A small helical binder has to draw its grip from whatever a protein's surface offers, and here that was a chemically mixed patch of glucosamine 6-phosphate N-acetyltransferase. Helices, strands and loops all contributed to the site, setting hydrophobic side chains among hydroxyls, charges and exposed backbone. The problem was to cover the greasy parts without stranding the polar groups beside them. All the structures and binding effects described here were computed, and none was measured.

The target sequence was: MVHSNSLFSCAVLGAAAQSAVPDGYELRPLELTDFRKGYIDCLANLTVVGDVTEQLFAESFEEMQRAGGYFVVVIEDLASQRIVATGTLVVEQKFLRMCGRVGHIEDIVVAEGQEGKRFGKTIVTRLLHIAETLGCYKSILDCAEDNVPFYEKCGLTRKAVQMALYAPNK

The 65-residue starting binder, which served as the first working design, was: SAAAAREVLDGILEEVKQAESFDELDHLLQIVQMLQSAYSKEQIEEQMTKLKTAFPKAYARIAAQ

This is the structural model for those sequences.
């Protein structure tokens, strides 16, 4: 059931999502209440997050809900009720390929101490499944060189390089 | 796949029955629109007919797009 608490319908995850994680863990859509389960702390393992208040989190969450095309999934450790891994799929509407869509995989992170449980591969594989189900003609991401073998094991292939220009103060 | 898309639409139909706000309904309908553009009418016809029959106002919003 989708409530305003969940970012997107769990139906989009597919039935296999329930068996994709070990007992004691749950893979599901991001929920509004995940702020209190350490979602921001989990993201901080990836890069700078800044001072995200619960109000700022809720406003951003609701903006993503309203815009559509944001599929943030989390893995919760049910014993601790903490978010231990997350990943994002952004679905881009294009004019190319007869107004096709491209999936963008972003912000894949597994919390420190949670390595070796295949959470990263599980999340990437599930996001790729969502993109395929929604009709994306490809899914793409950027990664550090050290992570290329990991994403190749998830079924992606090396294609191009990232180019970036950061705004001042970023 | 078309089979995965039909499963998603069946799940969304149940969620539309229980939606309590226009915001909840709107993001469910965005997913329906994505699936309509990705699959042929024949591939998802049964599920779209169920939506039209059960929730004609929601269906009309999608069809107007």
């Amino acid at each position: 059931m989708v409530h305003s608490n969940s970012l997107f319908s769990c139906a989009v995850l597919g039935a296999a999502a329930q068996s994709a994680v070990p007992d004691g863990y749950e893979l599901r859509p991001l929920e509004l209440t995940d702020f209190r389960k350490g979602y921001i702390d989990c993201l901080a393992n990836l890069t700078v997050v800044g001072d995200v208040t619960e109000q700022l989190f809720a406003e951003s969450f609701e903006e993503m809900q309203r815009a559509g095309g944001y599929f943030v999934v989390v893995i919760e450790d049910l014993a601790s009720q903490r978010i231990v891994a997350t990943g994002t799929l952004v679905v881009e509407q294009k004019f190319l390929r007869m107004c096709g869509r491209v999936g963008h995989i972003e912000d894949i992170v597994v919390a420190e101490g949670q390595e070796g449980k295949r959470f990263g591969k599980t999340i990437v594989t599930r996001l790729l499944h969502i993109a395929e189900t929604l009709g994306c003609y490809k899914s793409i991401l950027d990664c550090a060189e050290d992570n290329v073998p990991f994403y190749e094991k998830c079924g992606l292939t090396r294609k191009a390089v990232q180019m970036a220009l950061y705004a001042p103060n970023k | 796949s078309a089979a995965a898309a039909r499963e998603v639409l069946d799940g969304i139909l149940e969620e539309v029955k229980q939606a309590e706000s226009f915001d909840e309904l709107d993001h469910l309908l965005q997913i329906v629109q994505m699936l309509q553009s990705a699959y042929s009418k024949e591939q998802i016809e049964e599920q779209m007919t169920k939506l039209k029959t059960a929730f004609p106002k929601a269906y009309a919003r999608i069809a107007a797009q």

The first candidate carried Q30E and was predicted to hold the target about as tightly as before. In the binder's second helix, Q30 had formed a hydrogen bond with the backbone of target R66. Glutamate lost that bond and rested against target G68, while binder H27 picked up a hydrogen bond to the backbone of target Q65. The new bond may have offset the old one. The working design kept its glutamine.

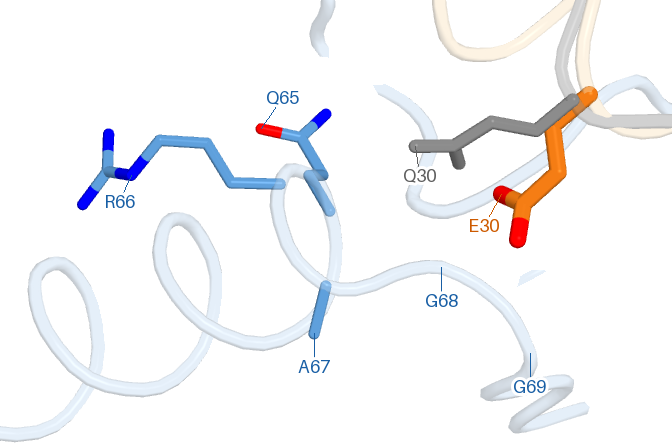
Q30E beside target residues Q65 to G69, with the old side chain in gray, the new one in orange and the target in blue. These views use one predicted model apiece and draw its polar contacts as dashes; a bond that most other predictions lack is treated as absent in the text.

V8K, in the first helix, brought a steep decline in predicted binding. Binder V8 had sat against target V12, an ordinary hydrophobic pairing, and with lysine the binder could no longer be placed reliably. A long, charged side chain was probably a poor partner for that small nonpolar surface, and the valine stayed.

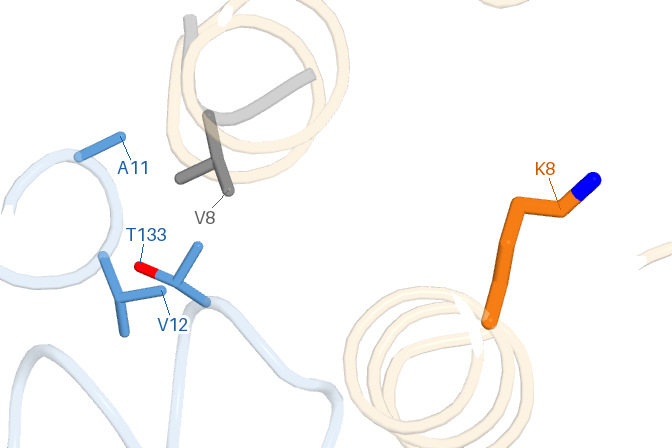
V8K overlaid on the earlier pose, near target A11, V12 and T133.

The computed effect of Y39E was strongly unfavorable. From the loop after the second helix, binder Y39 had both leaned on target T133 and hydrogen-bonded to its backbone. The glutamate candidate had no convincing bound arrangement and was dropped. Glutamate has neither the ring nor the hydroxyl donor, and its charge may also have been unwelcome near target E132.

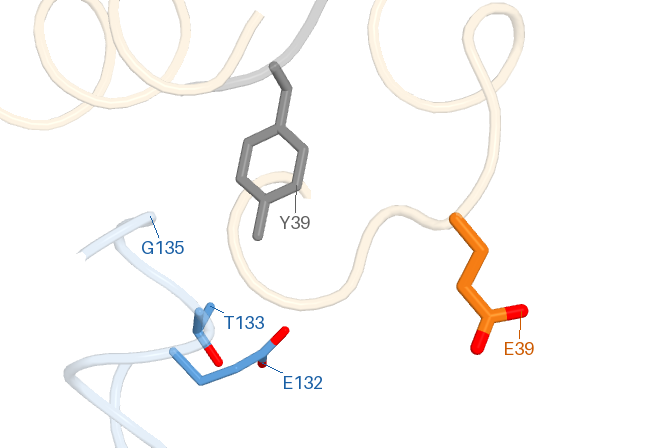
Y39E overlaid on the earlier pose, near target E132, T133 and G135.

I read E15H as making little difference to predicted binding. Binder E15, in the first helix, had lain against target M1 and S9, with hydrogen bonds to S9 and the backbone of V2. Histidine kept only the bond to S9, and binder H27 again found the backbone of target Q65. Neither the negative charge nor the contacts with the very start of the target chain seemed essential. With nothing gained overall, E15 remained.

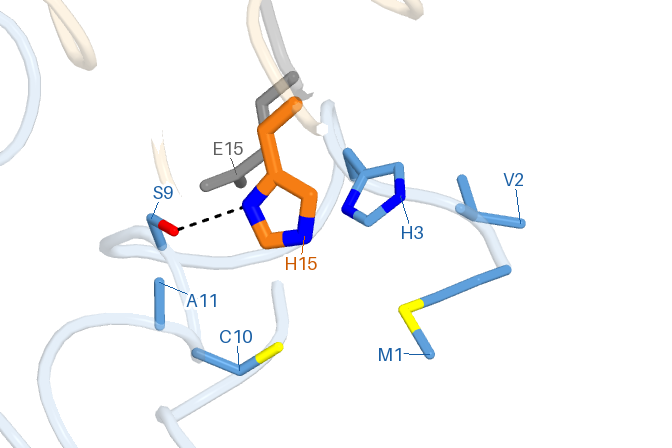
E15H with target M1 to H3 and S9 to A11.

At the same position, E15M was very harmful to modelled binding. No dependable complex emerged, so there were no new contacts to inspect. Methionine can supply packing but is a poor hydrogen-bonding partner, which suggested that the bond to target S9, shared by glutamate and histidine, was worth more than nonpolar bulk. It was not kept.

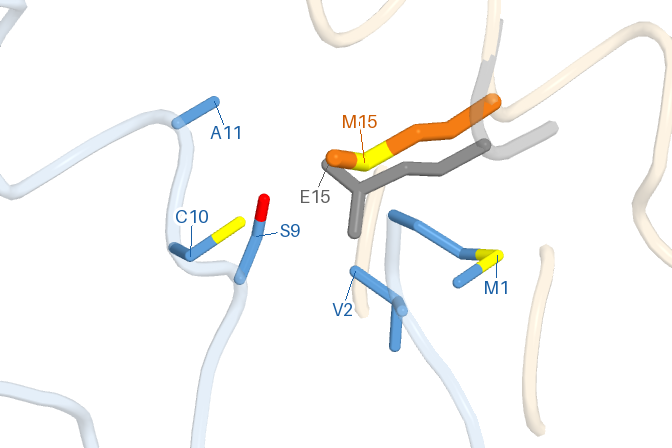
E15M with target M1, V2, S9, C10 and A11.

With E15Y, expected engagement of the target fell far below that of the working design, and the binder's placement again became uncertain. Tyrosine can form hydrogen bonds, but its hydroxyl sits at the far end of a large, rigid ring. I would infer that the polar group had to meet target S9 from about the reach of glutamate or histidine. This candidate was also set aside.

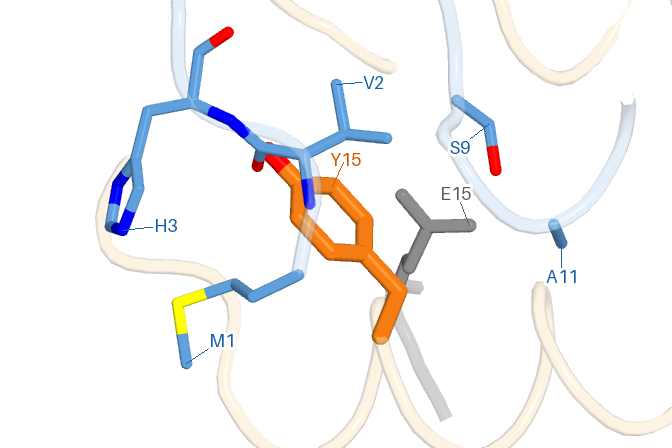
E15Y overlaid on the earlier pose, near target M1, V2, H3, S9 and A11.

A candidate combining V8L and I12L was predicted to hold the target much more weakly. Binder V8 had rested on target V12, while binder I12, a helical turn along, had only grazed target S9 and A11. Both replacements were hydrophobic, yet no reliable complex resulted. Leucine branches farther from the backbone than valine or isoleucine, so shape may have mattered on this face, although the blame could not be assigned to either substitution. Neither was retained.

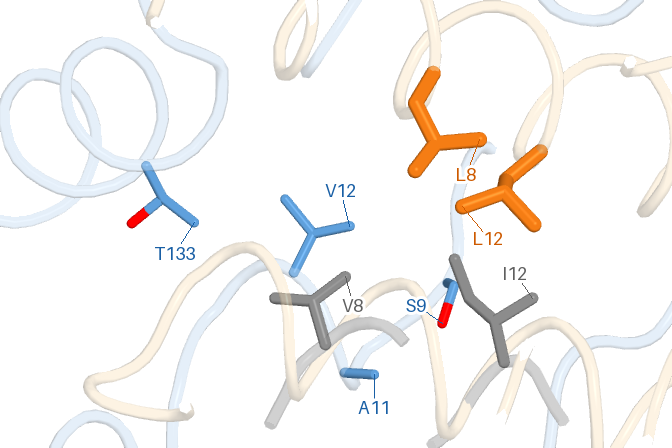
V8L and I12L overlaid on the earlier pose, near target S9, A11, V12 and T133.

Making S1N and Q33W together left predicted binding essentially unchanged. The backbone of binder S1 had hydrogen-bonded to target E132, whereas asparagine only brushed that residue. In the second helix, Q33 had made no lasting contact, and tryptophan merely skimmed target Q93 and R101. A large ring presumably earns little when it finds so little surface to cover. The working design stayed as it was.

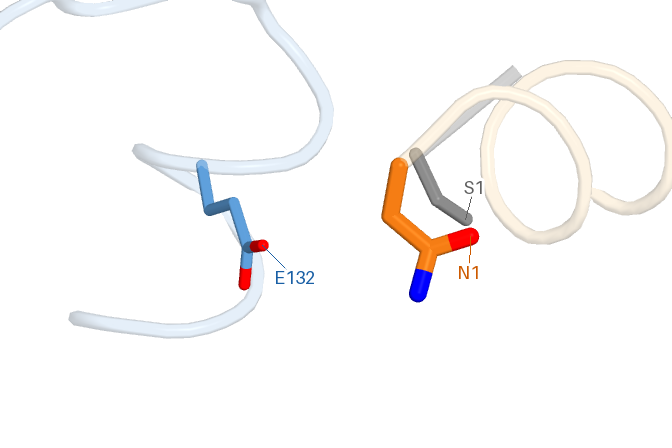
S1N beside target E132.

The pairing of E24R and M34A, both in the second helix, was unfavorable for computed binding. Binder E24 had lain against target S4. Binder M34 had nestled against target R101 and L134, with its backbone hydrogen-bonded to R101. The candidate could not be positioned with confidence and was discarded. Trimming methionine to a methyl group would remove much of that packing, but the charge reversal at position 24 could also have contributed.

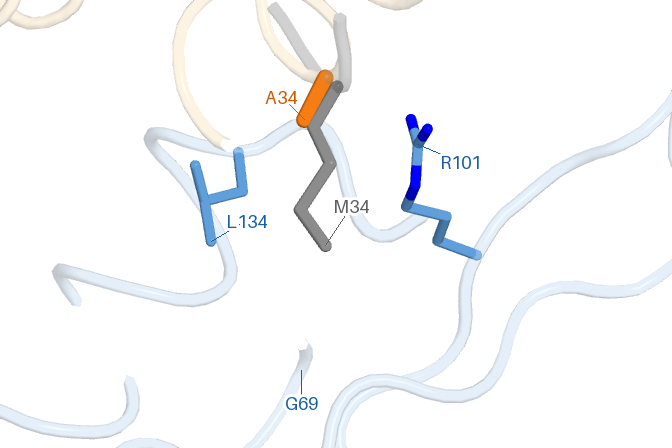
M34A with target G69, R101 and L134.

To my eye, E15K with A38P was a major loss in predicted binding, with no trustworthy complex to examine. Lysine put a longer, positive side chain where glutamate had bonded to target S9 and V2. Binder A38 had only lightly touched target L134 and G135, but proline could have distorted the end of the second helix, immediately before Y39. Either might have been enough, and both were left behind.

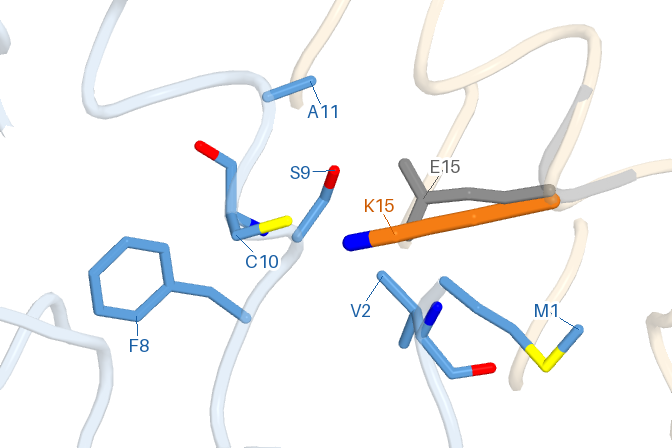
E15K overlaid on the earlier pose, near target M1, V2 and F8 to A11.

For modelled binding, A4S was beneficial. Near the start of the first helix, binder A4 had simply packed against target T133. Serine preserved that contact and added a hydrogen bond to the same threonine, while binder E7 gained one to the backbone of target A15. The likely advantage was that a hydroxyl could satisfy a polar neighbor while taking up very little extra room. This candidate became the working design.

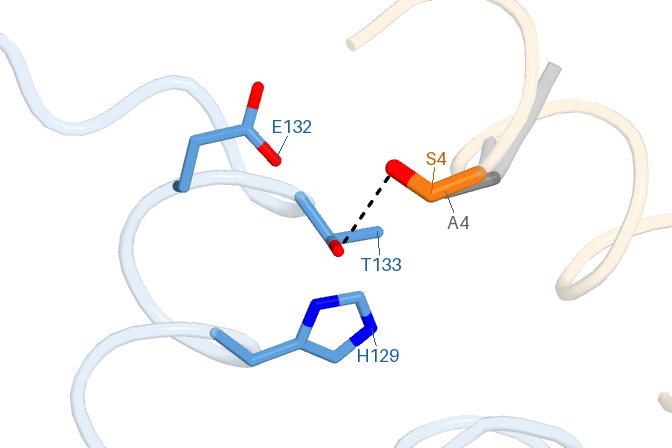
A4S with target H129, E132 and T133.

On that background, E24Q with H27R improved predicted engagement of the target. Glutamine at binder position 24 lay against target S4 much as glutamate had. Binder H27 had been only in glancing contact with target L7, F8 and Q65, whereas arginine settled against Q65. Its longer, flexible chain may have reached the surface more effectively, and the pair also made this end of the second helix more positive. Their contributions could not be separated, and both were carried forward.

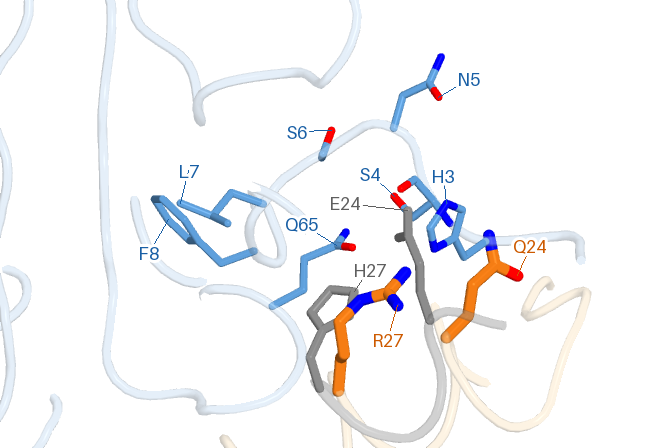
H27R and E24Q with target H3 to F8 and Q65.

Introducing S1I and S4Y together was expected to loosen the hold on the target severely. Binder S1 had bonded through its backbone to target E132, and binder S4 had both touched and hydrogen-bonded to target T133. With the larger residues, no credible bound position was found. Crowding by tyrosine was a plausible cause, since alanine and serine had both fitted there, but isoleucine could not be excluded. Both serines stayed.

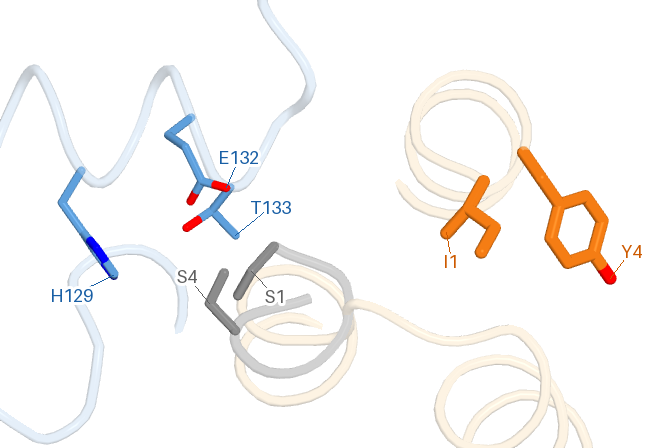
S4Y and S1I overlaid on the earlier pose, near target H129, E132 and T133.

The substitution A38M produced a sharp decline in computed binding. Binder A38 had sat just within reach of target R101, L134 and G135. Methionine made firmer contact with G135, but neighboring binder Y39 lost both its hydrogen bond to the backbone of target E132 and its packing on T133. The extra bulk appeared to buy a minor contact by displacing a more valuable one, so alanine was retained.

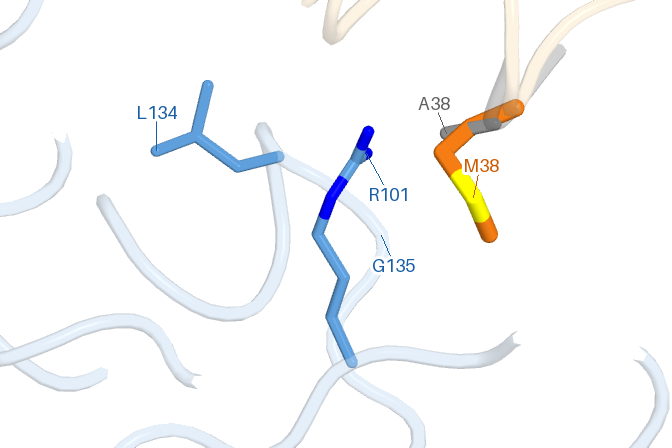
A38M with target R101, L134 and G135.

L35M, in the second helix, had an unfavorable predicted effect. Methionine covered target T133 and L134 just as leucine had, and the differences lay elsewhere. Binder S4 lost its hydrogen bond to target T133, and binder Q24 came away from target S4. Meanwhile binder E15 regained contact with target M1 and the backbone of V2, and binder L28 with V2. That looked like a small shift of the whole binder, which branched leucine may have restrained better than flexible methionine. Leucine was kept.

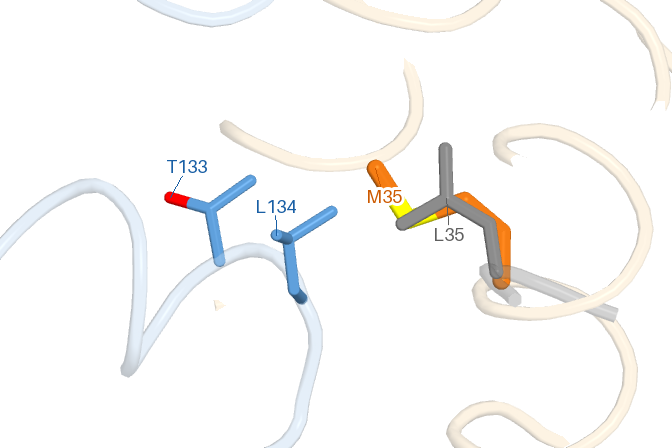
L35M with target T133 and L134.

I counted Y59R as a gain for predicted binding. The position lay in the binder's third helix, and neither tyrosine nor arginine made a sustained contact with the target, so the contacts did not explain the result. An indirect effect on the binder's fold or overall charge was possible but untested. The arginine joined the working design.

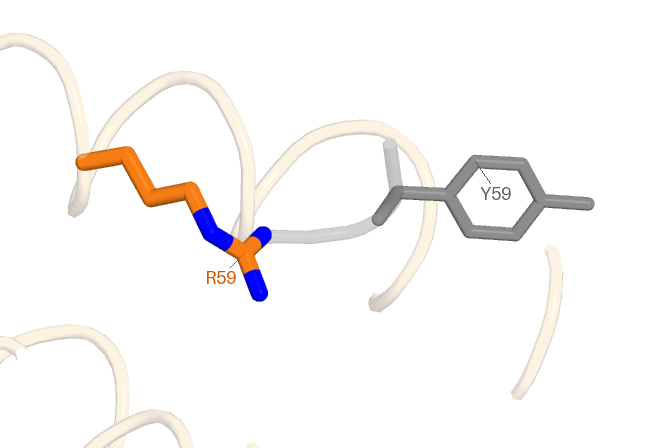
Y59R with the old binder laid onto the new pose and no target residue close enough to be drawn.

That candidate was the best of the run. It combined A4S, E24Q, H27R and Y59R, had a confidently modelled interface, and was predicted to bind far better than the starting design.

Its sequence was: SAASAREVLDGILEEVKQAESFDQLDRLLQIVQMLQSAYSKEQIEEQMTKLKTAFPKARARIAAQ

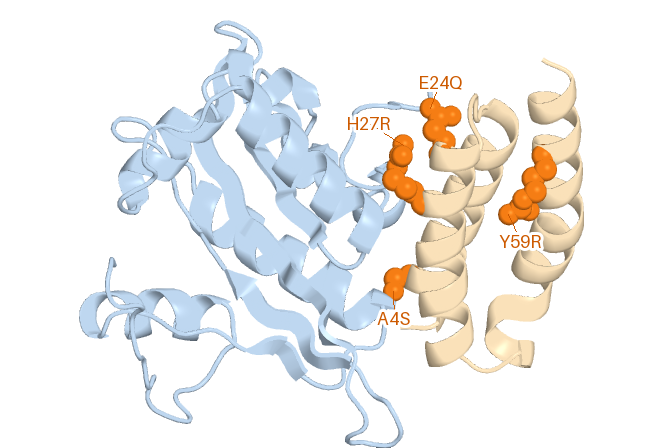
The whole final complex, with the target in pale blue, the binder in pale orange and the side chains that differ from the start as orange spheres.

Taken together, the predictions favored closely fitted hydrophobic side chains flanked by well-placed polar ones. In the final model, binder V8 lay against target A11 and V12, I31 against V12 and F71, M34 against R101, and L35 against T133 and L134. Valine was preferred to lysine at position 8 and leucine to methionine at 35, while I31 was never varied. Around target E132 and T133, the preference was for a small hydroxyl-bearing residue at binder position 4, a small one at 38, and tyrosine at 39 to pack and to bond with the target backbone.

Among the polar contacts, binder position 15 was best served by glutamate or histidine, each able to hydrogen-bond to target S9. The favored pair of Q24 and R27 met target S4, with R27 bonding to its backbone and also resting on Q65. Binder Q30 bonded to the backbone of target R66, though glutamate was tolerated there, and the untested binder S37 bonded to target R101. Away from the interface, arginine was favored over tyrosine at 59. The predictions argued against lysine at 8, methionine or tyrosine at 15, glutamate at 39, and added bulk at 38, where a new contact came at the expense of those made by Y39.